# Side-chain variants of a minibinder against fluorescence recovery protein

Target, fluorescence recovery protein: MDVQQVETGNEGIENGWSLEEQAIARKVFDLAYEREIAGLMRWVNEQAGSITQVDDMWRLHDFLSAKRHDLDGKYDFRYPFLVMVFAQLVKEDWLKIPELEGLDPSKRAKISALSKM

Starting minibinder, 79 residues: SLPELIRLARIWFAGKIKRAARRASLKLGAVRAKGRRDPRITPRATRRALARILRRLRRETRRLQRETVQKIRIVEALS

A model of the two together, with the target as the first chain:
Amino acid sequence: MDVQQVETGNEGIENGWSLEEQAIARKVFDLAYEREIAGLMRWVNEQAGSITQVDDMWRLHDFLSAKRHDLDGKYDFRYPFLVMVFAQLVKEDWLKIPELEGLDPSKRAKISALSKM
Amino acid sequence: SLPELIRLARIWFAGKIKRAARRASLKLGAVRAKGRRDPRITPRATRRALARILRRLRRETRRLQRETVQKIRIVEALS
């Protein structure tokens, strides 16, 4: 009785992302998110220390509301969109091209080219 | 496939434009609310602030539309 199958080279591929690439994608996606959130928290702490008027609080609130909306849309972990996601993150310097090592060279080239626009 | 990648890129940039519109909508609401609350703010000052937000959204939308075309061309060239 054989209740498990040995995987072939094509099993587990999602929209052209191999299992190795999926692991790299998850790692660098989460790394970029952590970097951006850490930067945002530092910025918020700095702004909170500079509040002198109630409008400073409302501007901080409005910024955070808009920023959360942008982050929720930008950090989209669906394989068809990941080339565009990573291109945006490289453009914004939350990732560096060398950190994508292990992705197929074709994907890295697309990400690099798209990040420069 | 190339046609599917192009379609997904268009969806991605449509999302960016939609998010830009939502950000502008939040700012428009805040500006109007402040004008209703603060008697020092004249209706003319409110209209000017709203117009400034809308002009910025229009410029950003045009930029994103051009970026969409440019990035689709990159996808085509690299495929």
């Amino acid at each position: 009785m054989d209740v498990q199958q040995v995987e072939t080279g094509n099993e587990g591929i999602e929209n052209g992302w191999s299992l190795e690439e999926q692991a790299i994608a998850r790692k660098v996606f989460d790394l970029a998110y952590e970097r951006e959130i850490a930067g945002l928290m530092r910025w918020v702490n700095e702004q909170a220390g500079s509040i002198t008027q109630v409008d400073d609080m409302w501007r901080l609130h409005d910024f955070l509301s808009a920023k959360r909306h942008d982050l929720d849309g930008k950090y989209d972990f669906r394989y068809p969109f990941l080339v565009m996601v990573f291109a945006q993150l490289v453009k914004e310097d939350w990732l560096k091209i060398p950190e994508l090592e292990g992705l197929d060279p074709s994907k890295r080239a697309k990400i690099s080219a798209l990040s420069k626009m | 496939s190339l046609p599917e990648l192009i379609r997904l890129a268009r969806i991605w940039f449509a999302g960016k434009i939609k998010r830009a519109a939502r950000r502008a909508s939040l700012k428009l609401g805040a500006v109007r609310a402040k004008g209703r609350r603060d008697p020092r703010i004249t209706p003319r000052a409110t209209r000017r602030a709203l117009a400034r937000i809308l002009r910025r959204l229009r410029r950003e939308t045009r930029r994103l539309q051009r970026e969409t075309v440019q990035k689709i061309r990159i996808v085509e060239a690299l495929s």

The site is mostly helical. Binder helix 1 runs from a hydrophobic patch on the target (Pro80, Phe81, Met84, Val85) along a more polar stretch that includes Ser65, His69 and Asp70. Binder helix 2 lies against the target's C-terminal end, around Lys110, Leu114 and Met117.

All structures and binding effects here are computed, not measured. Each round makes a mutation in the baseline, the best design so far, which is initially the starting sequence.

## 1. Arg23Asp

In silico, the Arg23Asp variant's affinity declines relative to the baseline. Arg23, on binder helix 1, rests against target Ala66 and forms a salt bridge with target Asp70. The aspartate cannot be placed reliably, but it plausibly turns that attraction into repulsion between acids. Arg23 stays.

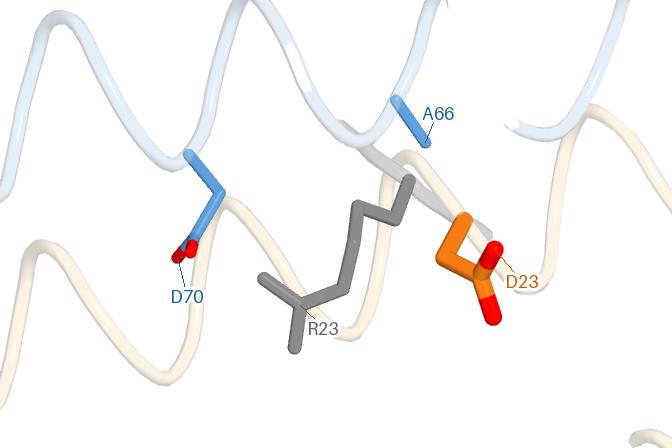
Arg23Asp, with the old side chain in gray, the new one in orange, and target Ala66 and Asp70 in blue. In every panel, a dashed line is a polar contact in that particular model; only those that persist from model to model count as bonds in the text.

## 2. Leu26Phe

The takeaway for Leu26Phe is that predicted binding holds steady. Leu26, on binder helix 1, only grazes target Ser65, and the position of the phenylalanine is uncertain. A larger hydrophobic group brings no evident benefit, so the leucine is kept.

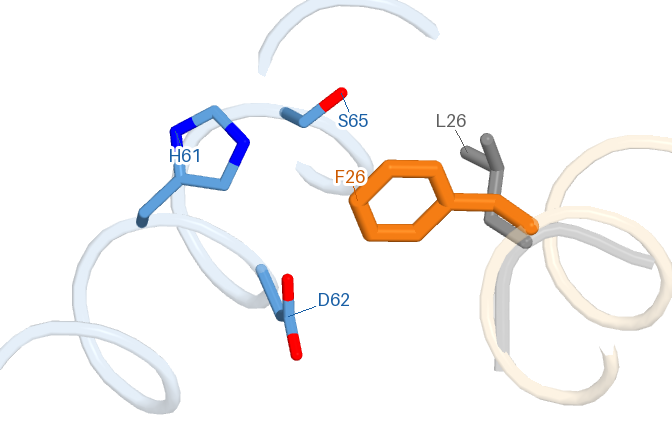
Leu26Phe, shown with target His61, Asp62 and Ser65.

## 3. Lys16Arg

For Lys16Arg, binding is expected to remain about the same. Lys16, on binder helix 1, hydrogen-bonds to target Gln88. Arginine is also a positively charged donor and might serve equally well, although its modelled geometry is too uncertain to confirm this. The baseline keeps Lys16.

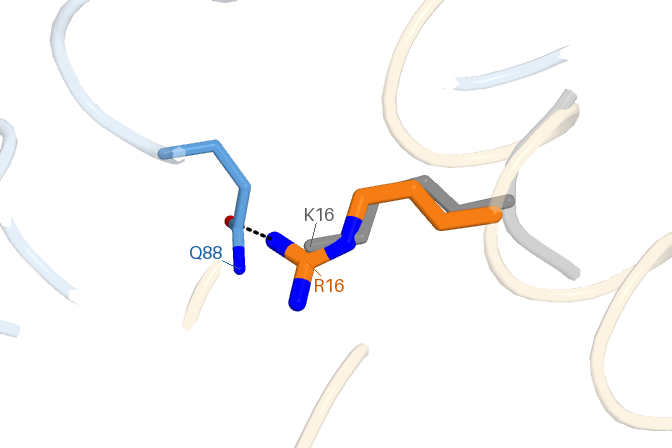
Lys16Arg, shown with target Gln88.

## 4. Arg22Phe

Computed affinity improves greatly with Arg22Phe. The arginine on binder helix 1 lies against target His69, while phenylalanine covers both His69 and Ala66. Nearby, binder Arg19 gains packing against target Asp70 as binder Arg23 loses it, and binder Leu26 settles onto target Ser65.

A flat, nonpolar ring likely suits the surface formed by an alanine methyl group and a histidine ring, and the shifts in its neighbors may contribute. Arg22Phe enters the baseline.

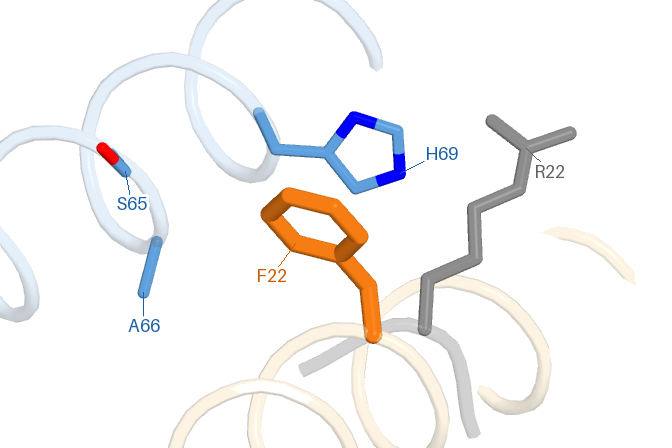
Arg22Phe, shown with target Ser65, Ala66 and His69.

## 5. Arg37Ala

The prediction for Arg37Ala is that binding holds steady. Arg37, on binder helix 1, makes only marginal contact with target Asp55, and alanine has no persistent partner. Despite the opposite charges, this pairing seems to contribute little. The mutation is not carried forward.

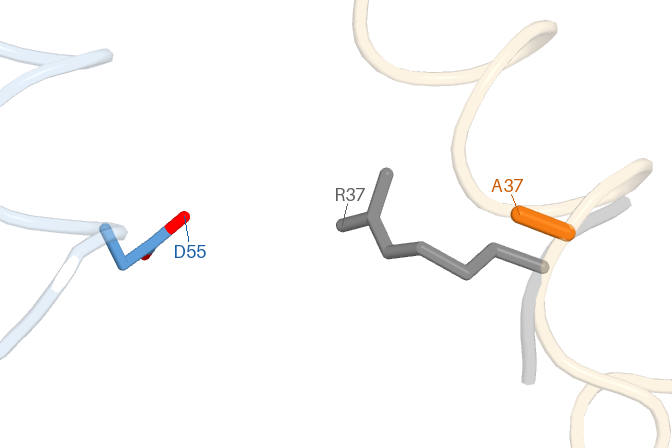
Arg37Ala, shown with target Asp55.

## 6. Phe22Leu

For Phe22Leu, binding is predicted to deteriorate sharply. Leucine still meets target His69 but lets go of Ala66. Binder Arg19 also loses its packing against target Asp70, and binder Arg63 comes near the like-charged target Lys91. Hydrophobicity alone appears insufficient, perhaps because a branched side chain cannot cover the surface as a ring does. Phe22 stays.

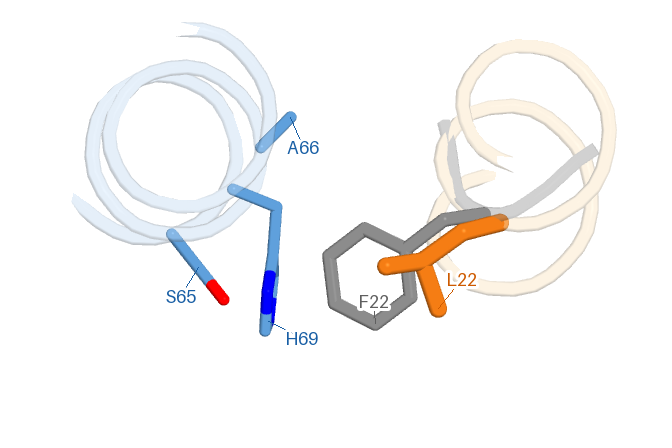
Phe22Leu, shown with target Ser65, Ala66 and His69.

## 7. Phe22Thr

In silico, the Phe22Thr variant's affinity falls far below the baseline. Threonine likewise keeps target His69 and loses Ala66. Binder Arg19 no longer lies against target Asp70, nor binder Leu26 against target Ser65. This small polar residue probably lacks the surface to replace the ring or support the surrounding contacts, and Phe22 is retained.

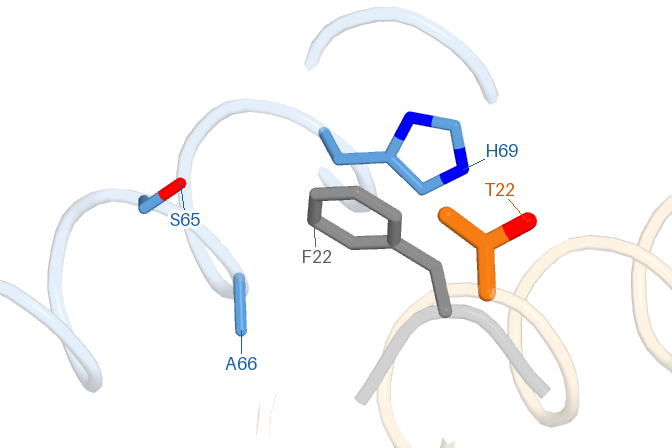
Phe22Thr, shown with target Ser65, Ala66 and His69.

## 8. Arg19Lys

The takeaway for Arg19Lys is a large loss in predicted binding. Arg19, on binder helix 1, stretches across target His69, Asp70 and Gly73. There is no dependable placement for the lysine, so its contacts are unknown. Since the charge is conserved, the result suggests that arginine's reach or its broad, planar guanidinium group matters. Arg19 stays.

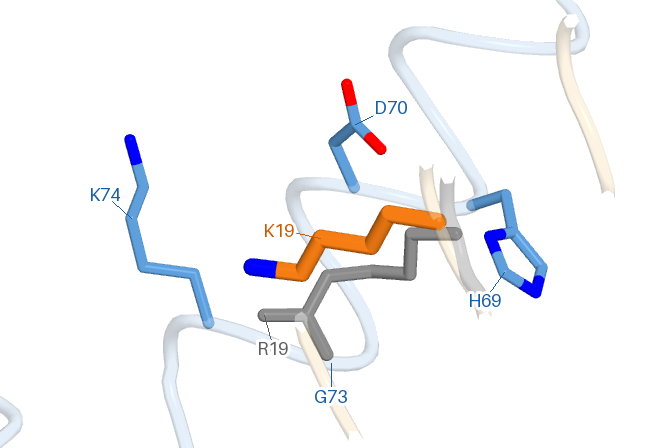
Arg19Lys, shown with target His69, Asp70, Gly73 and Lys74.

## 9. Ile74Trp

For Ile74Trp, binding is expected to weaken. Ile74, on binder helix 2, sits against target Ala113, Leu114 and Met117. Tryptophan keeps these partners and adds target Lys110, so the contacts do not explain the decline. The bulky indole may simply fit this nonpolar patch less comfortably. The baseline keeps Ile74.

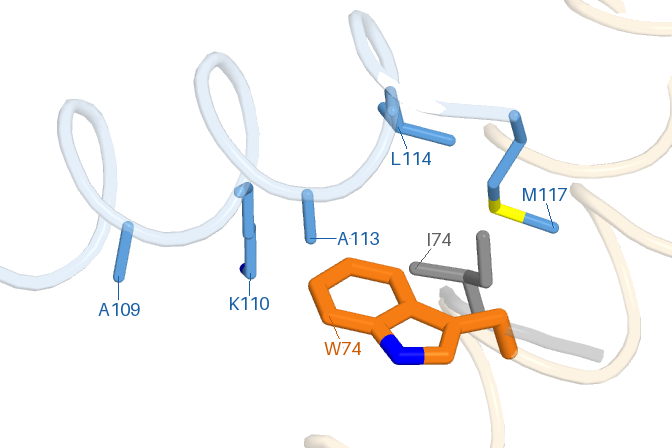
Ile74Trp, shown with target Ala109, Lys110, Ala113, Leu114 and Met117.

## 10. Lys71Ala

Modelled affinity rises far above the baseline with Lys71Ala. Lys71, on binder helix 2, touches target Leu114 and Met117 and hydrogen-bonds to the Leu114 backbone, but it also sits close to the positively charged target Lys91. Alanine keeps only the Met117 contact. Elsewhere, binder Phe13 reaches target Met117, while binder Val75 parts from target Leu114.

Relief of charge repulsion probably outweighs the lost hydrogen bond, and a small nonpolar residue may be easier to accommodate beside the methionine. Lys71Ala joins Arg22Phe in the baseline.

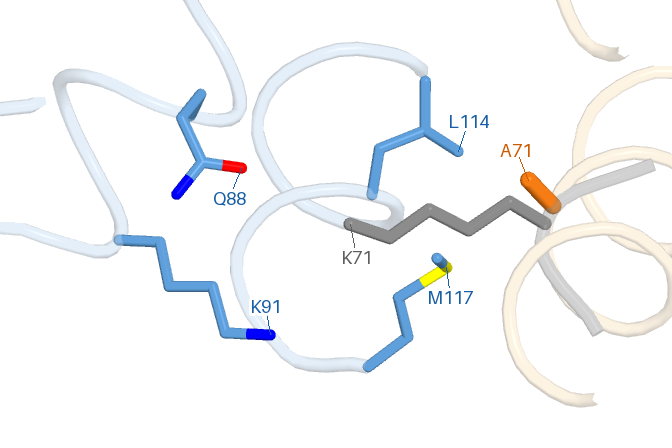
Lys71Ala, shown with target Gln88, Lys91, Leu114 and Met117.

## 11. Arg19Asn

The prediction for Arg19Asn is that binding deteriorates. Asparagine stays against target His69 and hydrogen-bonds to it, but gives up Asp70 and Gly73. Binder Phe22 also slips off target Ala66. The new hydrogen bond apparently cannot make up for the span of the arginine, which is retained.

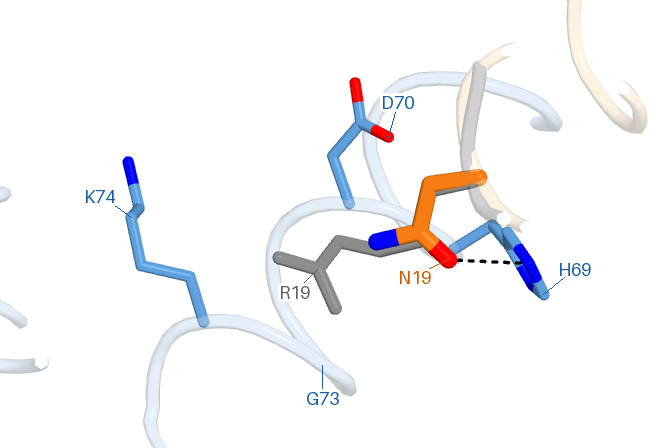
Arg19Asn, shown with target His69, Asp70, Gly73 and Lys74.

## 12. Ala9Ile

For Ala9Ile, predicted binding is essentially unchanged. Ala9, on binder helix 1, has no lasting contact with the target, whereas isoleucine reaches target Met84. Binder Leu5 also meets target Lys110, and binder Val75 returns to target Leu114. The contacts leave it unclear why this extra packing brings no gain. Ala9 stays.

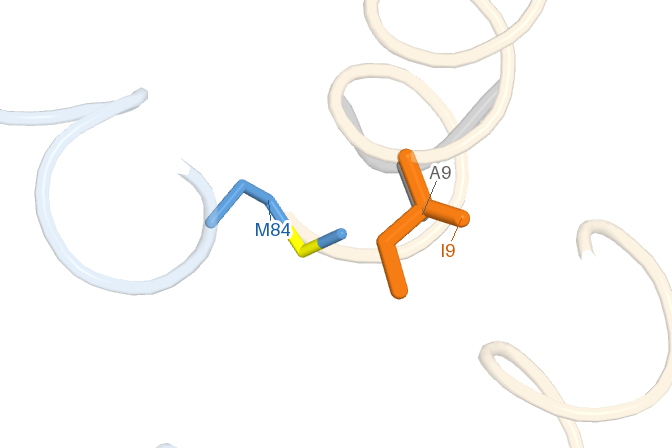
Ala9Ile, shown with target Met84.

## 13. Ile11Val

In silico, the Ile11Val variant's affinity is on par with the baseline. At this position on binder helix 1, either residue lies against target Phe81. Valine is shorter by a carbon but seems to offer the ring enough nonpolar surface. The baseline keeps Ile11.

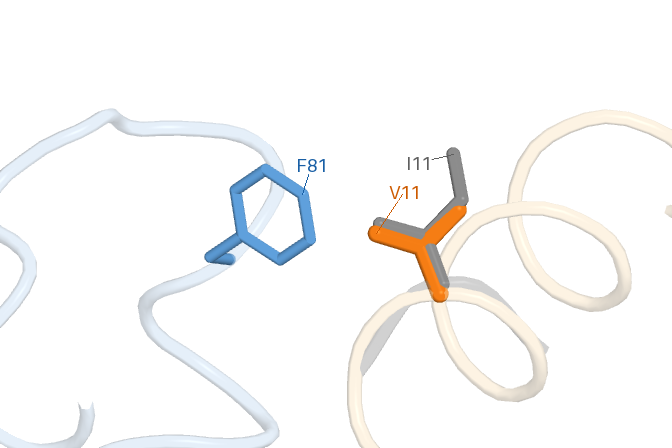
Ile11Val, shown with target Phe81.

## 14. Leu8Tyr

The takeaway for Leu8Tyr is that computed binding holds steady. Like the leucine on binder helix 1, tyrosine covers target Pro80 and Phe81, and binder Leu5 picks up target Lys110. This end of the hydrophobic patch appears to accept either an aliphatic or an aromatic partner. Leu8 is kept.

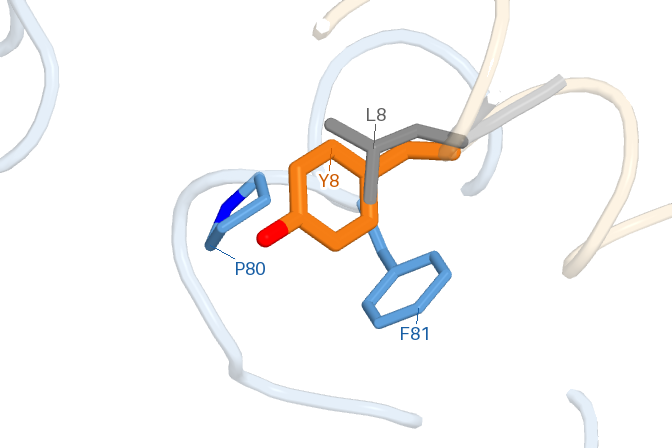
Leu8Tyr, shown with target Pro80 and Phe81.

## 15. Arg19Phe

For Arg19Phe, binding is predicted to drop steeply. The ring touches target His69 and Asp70 but misses Gly73. Binder Trp12 loses target Lys74, and binder Phe22 loses target Ala66. Phenylalanine is planar, yet offers the aspartate neither charge nor hydrogen bonds. Together with lysine and asparagine, it suggests that this position needs arginine's combination of length, shape and charge. Arg19 stays.

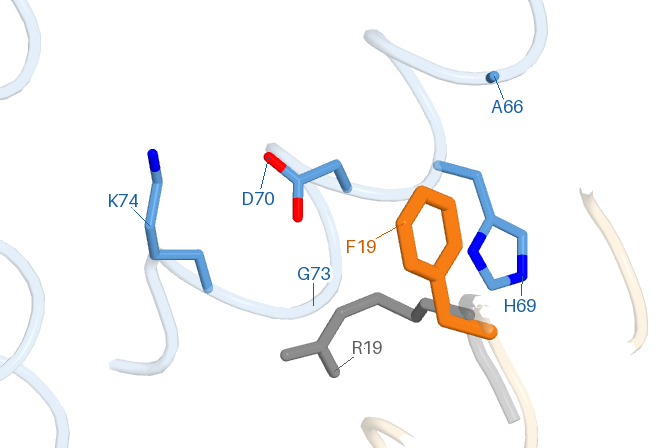
Arg19Phe, shown with target Ala66, His69, Asp70, Gly73 and Lys74.

## 16. Trp12Leu

Computed affinity declines with Trp12Leu. In the baseline, Trp12 on binder helix 1 spans target Lys74, Met84 and Val85, while leucine touches Phe81 and Met84. Binder Phe13 also loses target Met84 and Met117, and the salt bridge from binder Lys34 to target Asp55 disappears.

Binder Val75 gains target Lys110 and Leu114, but this does not compensate. The broad indole probably both covers the patch and helps seat the helix, and Trp12 is retained.

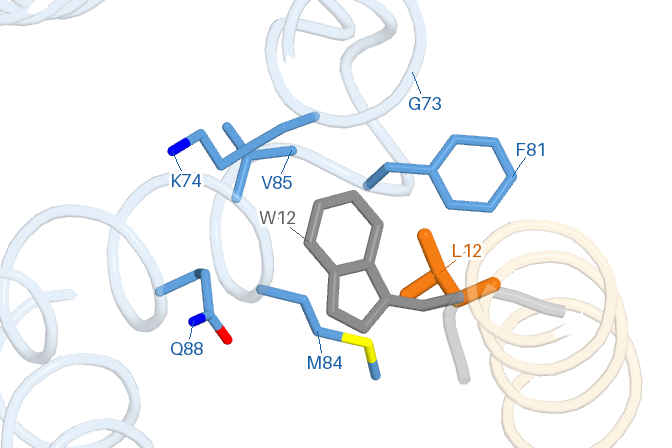
Trp12Leu, shown with target residues including Lys74, Phe81, Met84 and Val85.

## 17. Ala33Arg

The prediction for Ala33Arg is that binding improves. Ala33, on binder helix 1, has no stable partner, whereas arginine forms a salt bridge with target Asp62. Binder Phe22 extends onto target Ser65, and binder Val75 gains target Lys110 and Leu114. In exchange, binder Trp12 leaves target Lys74, and binder Lys34 and Arg37 lose salt bridges to target Asp55.

Pairing with Asp62, along with the added packing, seems to be worth more than what is given up. Ala33Arg enters the baseline.

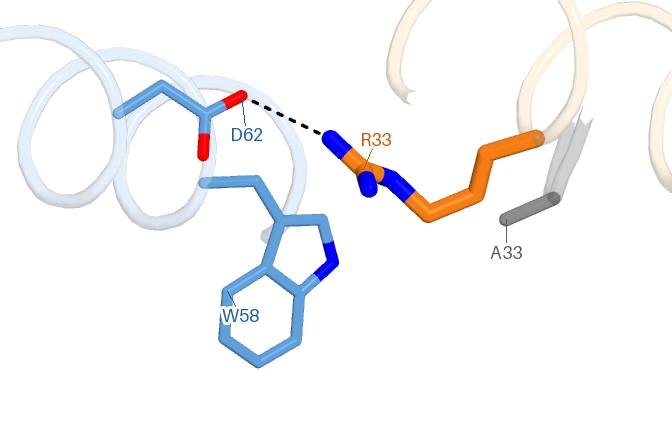
Ala33Arg, shown with target Trp58 and Asp62.

## 18. Phe22Tyr

For Phe22Tyr, binding is expected to stay about level. Tyrosine keeps the ring against target Ala66 and His69 and replaces the packing against target Ser65 with a hydrogen bond. This supports the idea that the aromatic ring is what counts, with no clear benefit from the hydroxyl. Phe22 stays.

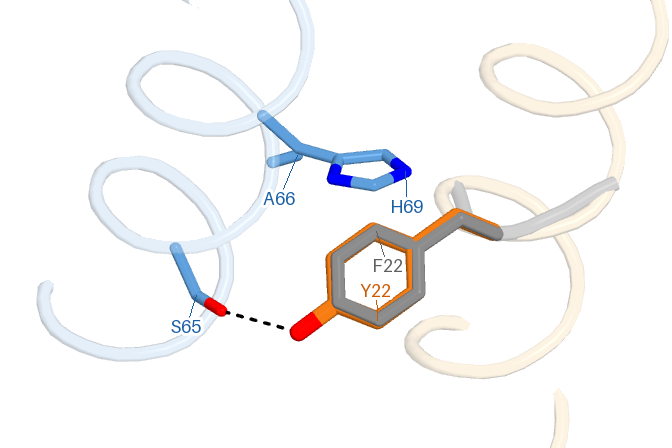
Phe22Tyr, shown with target Ser65, Ala66 and His69.

## Final design

The best design is the round 17 variant, which carries Arg22Phe, Ala33Arg and Lys71Ala. Its predicted binding is far better than that of the starting design, and its interface is modelled with confidence.

Final sequence: SLPELIRLARIWFAGKIKRAAFRASLKLGAVRRKGRRDPRITPRATRRALARILRRLRRETRRLQRETVQAIRIVEALS

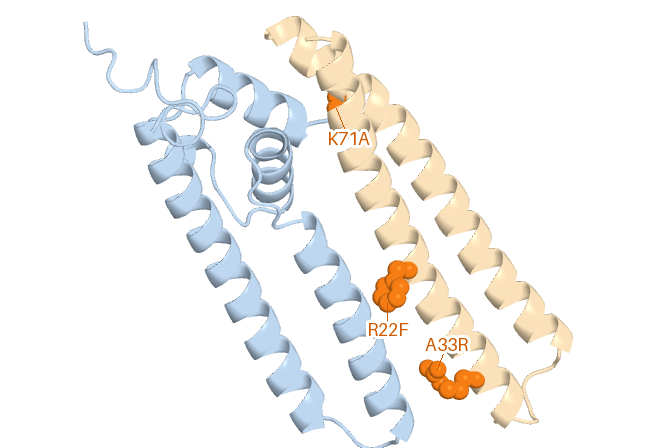
The whole final complex, with the target in pale blue, the binder in pale orange, and side chains that differ from the start as orange spheres.

## What this target wants from a binder

Along the target's polar stretch, the predictions favor an aromatic ring, phenylalanine or tyrosine, at binder position 22 over target Ala66 and His69. They also favor arginines on the binder around it: Arg19 across target His69, Asp70 and Gly73, Arg23 paired with target Asp70, and Arg33 paired with target Asp62.

At the hydrophobic patch around target Phe81 and Met84, they prefer tryptophan to leucine at binder position 12. On binder helix 2, they favor a small, uncharged residue at 71 and isoleucine at 74, both against target Met117. Binder positions 8, 9, 11, 16, 26 and 37 each tolerate the substitution tried, without a clear gain.

The predictions argue against replacing binder Arg19, even with lysine, and against a nonaromatic residue at binder position 22 or the bulk of tryptophan at 74. They also disfavor facing like charges, whether an acid opposite target Asp70 or a lysine at binder position 71 near target Lys91.